# Designing a minibinder for a FAS1-like dehydratase domain-containing protein

The target, a FAS1-like dehydratase domain-containing protein from Bacillaceae: MTQLLEGRRSEVVDITVTEQMVRDYLEVIGADMEQLHIPVTMPFIFWHKLETPWLHNAGTLVHGEQAFMTHVPLSIGSTYQCHVEVKRARTKGSMQFLEHVLEVKDGDQLMCESISTIIVIGGGSK

The starting binder: MSSKQLIKVILIALLPFIPIEEIDTDSELFEKRAKLVREIFLKGYKEERKQEEEIEKAEKEGKKVNKPIFVKLNVGEPLAKFLAEN

The predicted pose of the binder on its target:
């Protein structure tokens, strides 16, 4: 029943990481701004630039697990190719567990990932 | 981007059914959500900094570290508790 959602992906959007973006993010989370380290969690804000139409009218959504991975640090001033994909979908009773992976890439190189498990309750077979 | 707008962006990604235009940034509810966002994400940042320190220490000892930085946030339980209380 969840196989139709596995493999769904957004279009790729180019996102430039700016110094101001990093400063704004650090301030919002209350982090020390003495050094402008790009937090591993910052790609989470890229979600708002990505369209995920498969979540529209999907039922009740609950945010389950959230994790981040950085393989290669991002650089201020660089533009990255970003998209989100449902890498795994599982059904347990009336719940669907959809692992969304937001990938930040430089060409073919995967720089970092935001991994969100979104749980759909009550809407699984539509 | 203003602090309030950035918090809205984070909230939309955490609660993917809330349209951005329905978030009232002048409300007491928004301030409570902003505080929750700060708590969750600051913990994540501190964990990241701890991992970076461990890598620096290992590299000063001549060890090669091939492990990516990995941070897991505790978002599900705090969000569920917040919704039940508000």
């Amino acid at each position: 029943m969840t196989q139709l959602l596995e493999g769904r992906r957004s279009e790729v959007v180019d996102i430039t990481v700016t110094e101001q973006m990093v400063r704004d993010y650090l301030e919002v989370i209350g982090a020390d701004m003495e050094q402008l380290h790009i937090p591993v969690t910052m790609p989470f804000i890229f979600w708002h630039k990505l369209e995920t139409p498969w979540l529209h009218n999907a039922g009740t959504l609950v945010h389950g697990e959230q994790a981040f991975m950085t393989h290669v640090p991002l650089s201020i001033g660089s533009t990255y190719q970003c998209h989100v994909e449902v890498k795994r979908a599982r059904t347990k009773g009336s719940m669907q567990f959809l692992e969304h992976v937001l990938e930040v890439k430089d060409g073919d190189q995967l720089m970092c990932e935001s991994i969100s498990t979104i749980i759909v309750i009550g809407g699984g077979s539509k | 981007m203003s602090s309030k707008q950035l918090i809205k962006v984070i909230l939309i990604a955490l609660l993917p059914f809330i349209p951005i235009e329905e978030i009232d940034t002048d409300s007491e509810l928004f301030e409570k959500r902003a505080k929750l966002v700060r708590e969750i994400f600051l913990k994540g940042y501190k964990e990241e900094r701890k991992q970076e320190e461990e890598i620096e220490k290992a590299e000063k000892e001549g060890k090669k570290v091939n492990k990516p930085i990995f941070v897991k946030l505790n978002v599900g339980e705090p969000l569920a508790k917040f919704l039940a209380e508000n």

All structures and changes in binding described here were predicted by computation, and none was checked by experiment.

## The first helix

Ser3Lys + Ala13Gln was computed to be favorable relative to the starting binder. Ser3 had only grazed the target's Glu27 and Val28, whereas the longer, positive lysine lay against both and formed a salt bridge with Glu27. Gln13 kept alanine's contacts with target Phe44 and Trp47, although backbone hydrogen bonds to target Asp24 and His63 were lost. The charge pairing is a plausible benefit, but neither mutation was tested alone. This variant became the reference, the design on which further mutations were built.

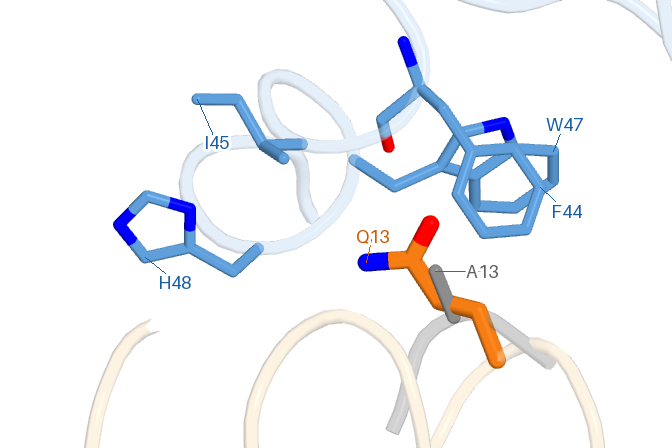
Ala13Gln beside target Phe44, Ile45, Trp47 and His48, with the old side chain gray, the new one orange and target residues blue. Throughout, dashed lines are the polar contacts of just the one model drawn; the text goes by what most predictions agree on, which may be fewer bonds.

Val9Ile was predicted to be harmless but no improvement, leaving the reference unchanged. Both side chains touched target Ile45 and His48, so the extra carbon found no new partner.

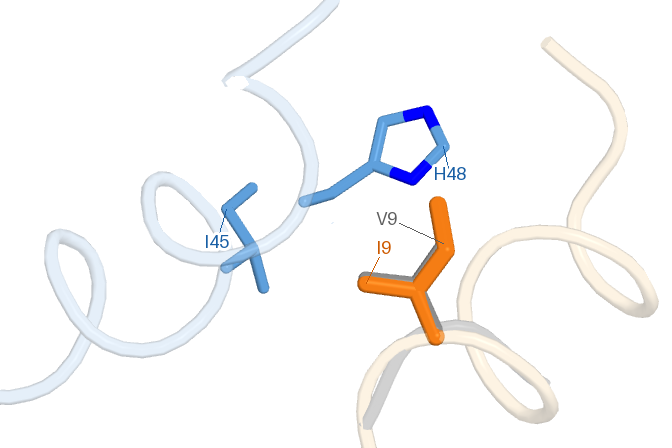
Val9Ile with target Ile45 and His48.

Leu6Lys was predicted to be harmful and was dropped. Leucine had nestled against target Asp24, Tyr25, Val28 and Ile45, while lysine only brushed Gln20 and Asp24 as neighboring contacts rearranged. Burying a charge is costly, which probably made lysine a poor occupant of this largely nonpolar patch.

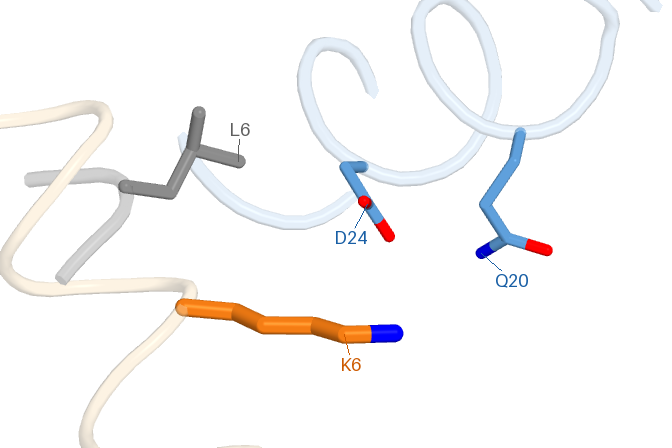
Leu6Lys near target Gln20 and Asp24, with the old binder superimposed on the new pose.

## The second helix and the strand

Phe41Tyr + Leu42Phe was computed to be strongly unfavorable and was discarded. In the second helix, residue 41 still met target Ile29, Thr41 and Phe44, and residue 42 still met Gly30 and Ala31. Elsewhere, the binder's Leu14 lost target Phe44 and its Tyr45 lost target Ile29. The added hydroxyl or the bulkier ring may have disturbed a snug fit, but the contacts do not explain so large a penalty.

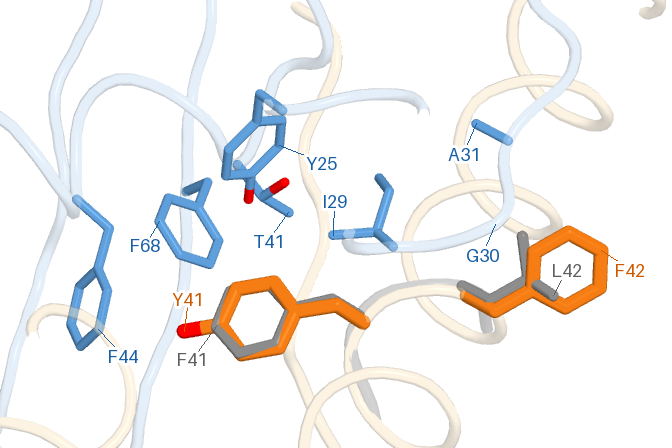
Phe41Tyr + Leu42Phe among target Ile29, Gly30, Ala31, Thr41 and Phe44.

Phe70Leu + Val71Leu was computed to be neutral and was not kept. On the binder's strand, residue 70 gave up target Ala67 but retained Met69, while residue 71 added side-chain contact with target Phe68 to its contact with Val40. The binder's Lys72 lost its salt bridge to target Glu65. The backbone hydrogen bond between residue 71 and Phe68 survived, and such strand pairing may account for the tolerance.

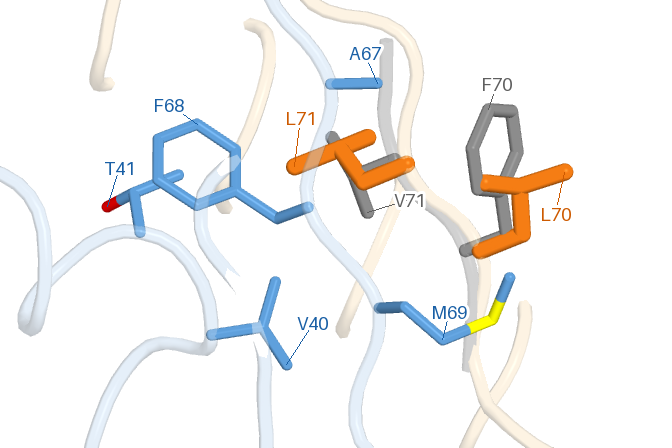
Phe70Leu + Val71Leu alongside target Val40, Ala67, Phe68 and Met69.

## Side chains along both helices

For Gln13Ile, the prediction was no appreciable change, so glutamine stayed. Isoleucine kept target Phe44 and Trp47, added Ile45, and made a backbone hydrogen bond to His63. Position 13 thus seemed to accept polar and nonpolar side chains of this size equally well.

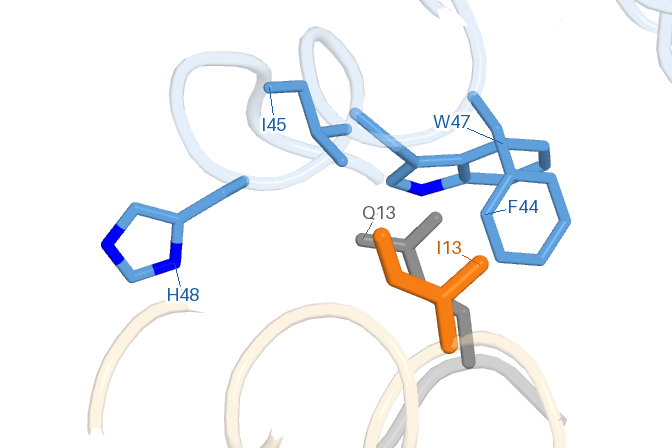
Gln13Ile beside target Phe44, Ile45, Trp47 and His48.

Glu48Gln was predicted to be harmless, with no gain to carry forward. Glutamate had hydrogen-bonded to target His37 and the backbone of Val40. Glutamine bonded to the backbones of target Ile38 and Val40 and stayed against Pro39, suggesting that hydrogen bonding here did not require a charge.

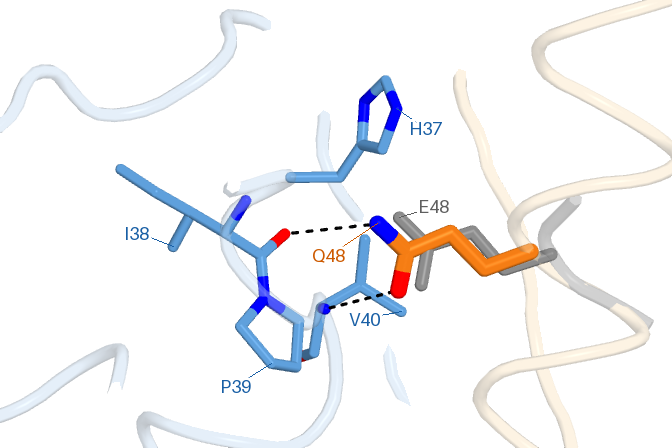
Glu48Gln with target His37, Ile38, Pro39 and Val40.

Leu6Ile was computed to be favorable and became the new reference. Isoleucine held target Asp24, Tyr25 and Val28 but released Ile45. Meanwhile the binder's Lys3 reached target Asp24, and its Gln13 hydrogen-bonded to the backbone of target Phe44. Isoleucine is nonpolar like leucine but branches nearer the backbone, a shape that may have seated the whole helix better.

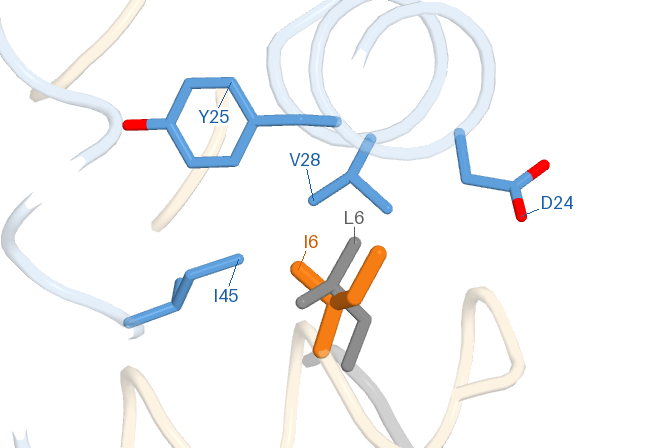
Leu6Ile against target Asp24, Tyr25, Val28 and Ile45.

Phe41Ile + Leu42Ala was predicted to be harmful and was set aside. Ile41 retained phenylalanine's partners, but Ala42 lost target Ala31 and scarcely reached Ile29. The binder's Val9 and Ile10 also lost target Ile45. Since both enlarging and shrinking this pair were unfavorable, the site may need closely matched shapes, although neither position was varied alone.

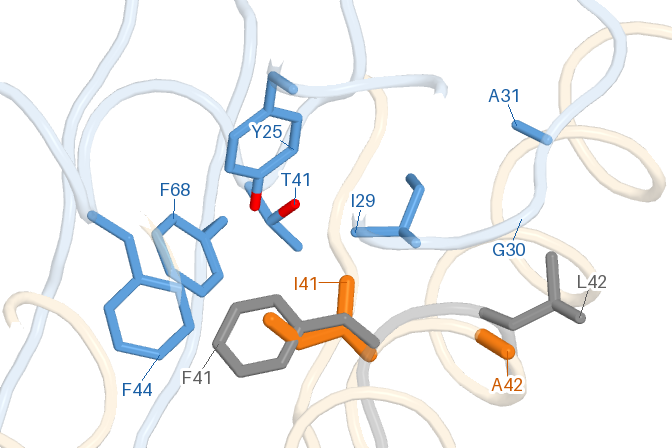
Phe41Ile + Leu42Ala among target Ile29, Gly30, Ala31, Thr41 and Phe44.

## The amino-terminal end and the loop after the strand

Met1His + Leu73Asn was computed to be highly unfavorable, and the reference stood. Methionine had rested on target Ile45 and His48, but histidine found no stable partner. Asn73 kept the backbone hydrogen bond to target Gln66 and the contact with Phe68, yet lost leucine's packing against Gln66. The binder's Lys72 also parted from target Glu65. Nonpolar contact was thus given up at two distant sites, and either could have driven the result.

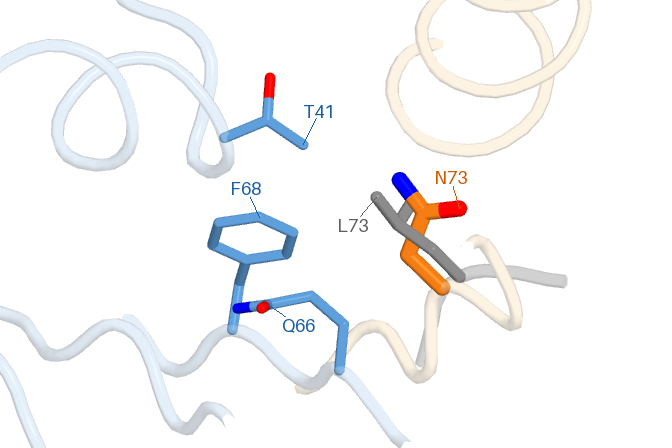
Leu73Asn near target Thr41, Gln66 and Phe68.

Met1Val + Ile6Arg was predicted to be harmful and was not retained. The shorter Val1 made no lasting contact. Arg6 left target Tyr25 and Val28 for Gln20 and a salt bridge with Asp24. Together with Leu6Lys, this suggests that a positive charge at position 6 is a poor trade for nonpolar packing, though losing Met1 may have contributed.

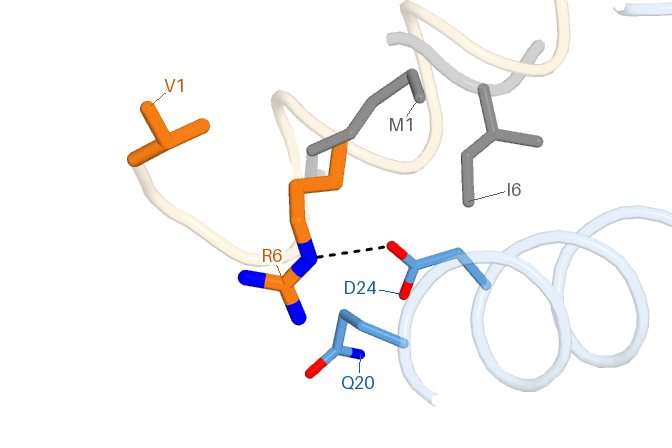
Met1Val + Ile6Arg with target Gln20 and Asp24, the old binder overlaid on the new pose.

A large unfavorable change was computed for Lys3Tyr + Leu73Gln, which was discarded. Tyrosine still touched target Glu27 and Val28 but could not reproduce lysine's salt bridges to Asp24 and Glu27. Gln73 kept its backbone bond and packing with target Gln66 but lost Phe68. Both variants with an amide at position 73 fared much worse, hinting that leucine mattered, but each carried a second mutation.

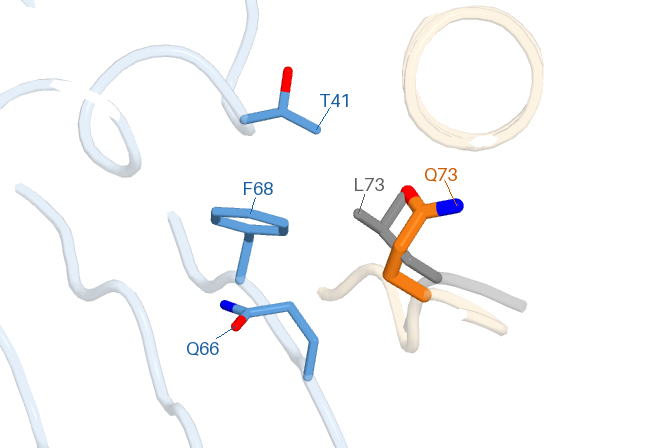
Leu73Gln near target Thr41, Gln66 and Phe68.

## The loops and the first helix

Pro16Gly + Pro68Asp was predicted to be helpful and became the reference. Gly16 largely gave up proline's contacts with target Leu61 and Val62, but the binder's neighboring Phe17 gained target Trp47 and Leu55, and its Ile6 regained target Ile45. Asp68 preserved contacts with target Met69 and His71 and added a hydrogen bond to the histidine. Glycine's flexibility may have let Phe17 settle, or the new bond may have helped; the two effects were not separated.

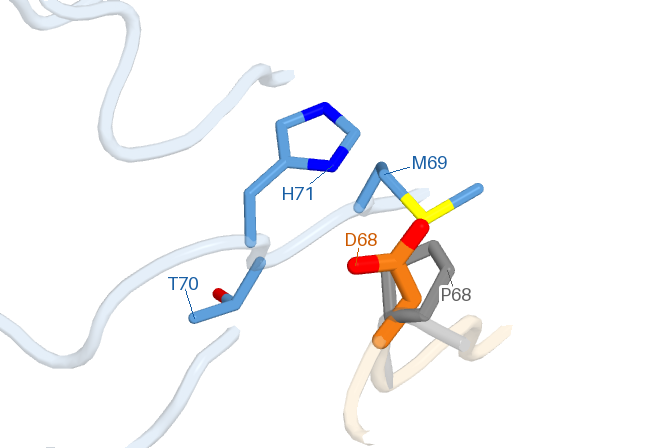
Pro68Asp with target Met69, Thr70 and His71.

Ile10Thr was computed to be unfavorable, so isoleucine remained. It had lain against target Phe44 and Ile45, whereas threonine lost Phe44 and touched Ile45 and His48. The salt bridge to target Glu27 also passed from the binder's Lys3 to its Lys4. A smaller, polar side chain probably covered this hydrophobic surface less well.

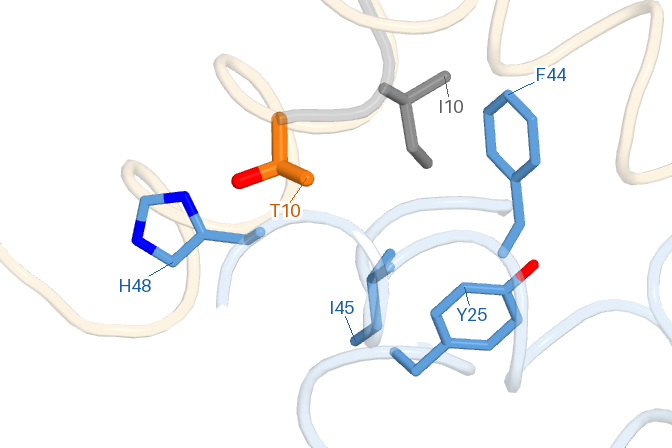
Ile10Thr among target Tyr25, Phe44, Ile45 and His48.

Val9Tyr was predicted to be harmless, without benefit, and was not adopted. The ring touched target His48 but lost valine's contact with Ile45, apparently at little net cost.

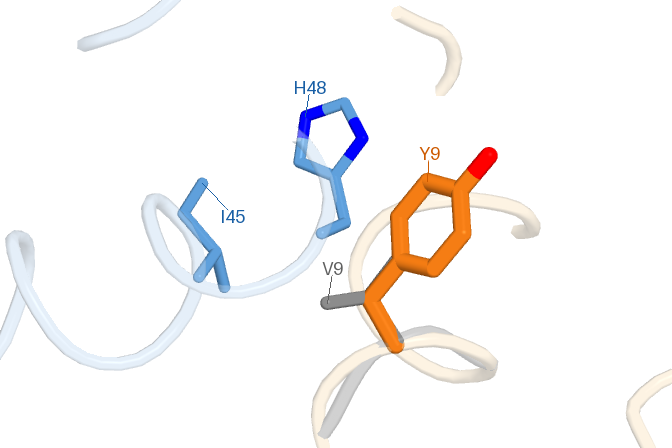
Val9Tyr with target Ile45 and His48.

Val9Thr was computed to be neutral, and valine stayed. Threonine, similar in shape, kept both target Ile45 and His48. The swap to threonine that was costly at position 10 was tolerated one residue away, suggesting that position 9 depended much less on hydrophobic packing.

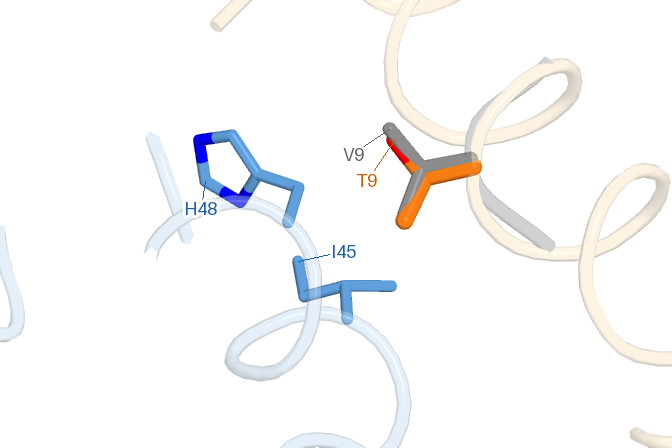
Val9Thr with target Ile45 and His48.

## What the target wants from a binder

The best design carried Ser3Lys, Leu6Ile, Ala13Gln, Pro16Gly and Pro68Asp. It was computed to be far more favorable than the starting binder, with a confidently predicted interface.

Its sequence: MSKKQIIKVILIQLLGFIPIEEIDTDSELFEKRAKLVREIFLKGYKEERKQEEEIEKAEKEGKKVNKDIFVKLNVGEPLAKFLAEN

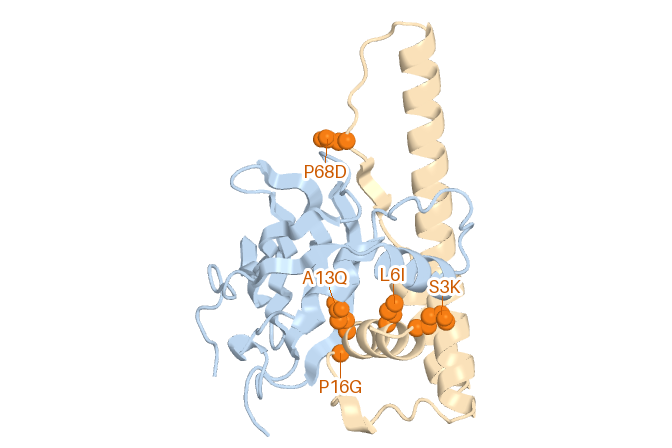
The final complex, with the target pale blue, the binder pale orange and side chains that differ from the start shown as orange spheres.

The predictions favor a nonpolar face on the binder's first helix, with Ile6 against target Tyr25, Val28 and Ile45, and Ile10 against target Phe44 and Ile45. These two positions have the clearest support, because each was mutated alone.

With less certainty, since the mutations came in pairs, the predictions favor Lys3 beside target Asp24 and Glu27, a flexible Gly16 next to Phe17, and Asp68 bonded to target His71. They also favor keeping the binder's nonpolar Met1, Phe41, Leu42 and Leu73. Backbone pairing of binder residues 69, 71 and 73 with target Thr70, Phe68 and Gln66 completed the modelled interface, while positions 9, 13, 48, 70 and 71 tolerated the substitutions tried.

The changes predicted to be worth avoiding are a positive charge at position 6, a small polar residue at 10, resizing the pair at 41 and 42, and probably an amide at 73 or the loss of Met1 or Lys3.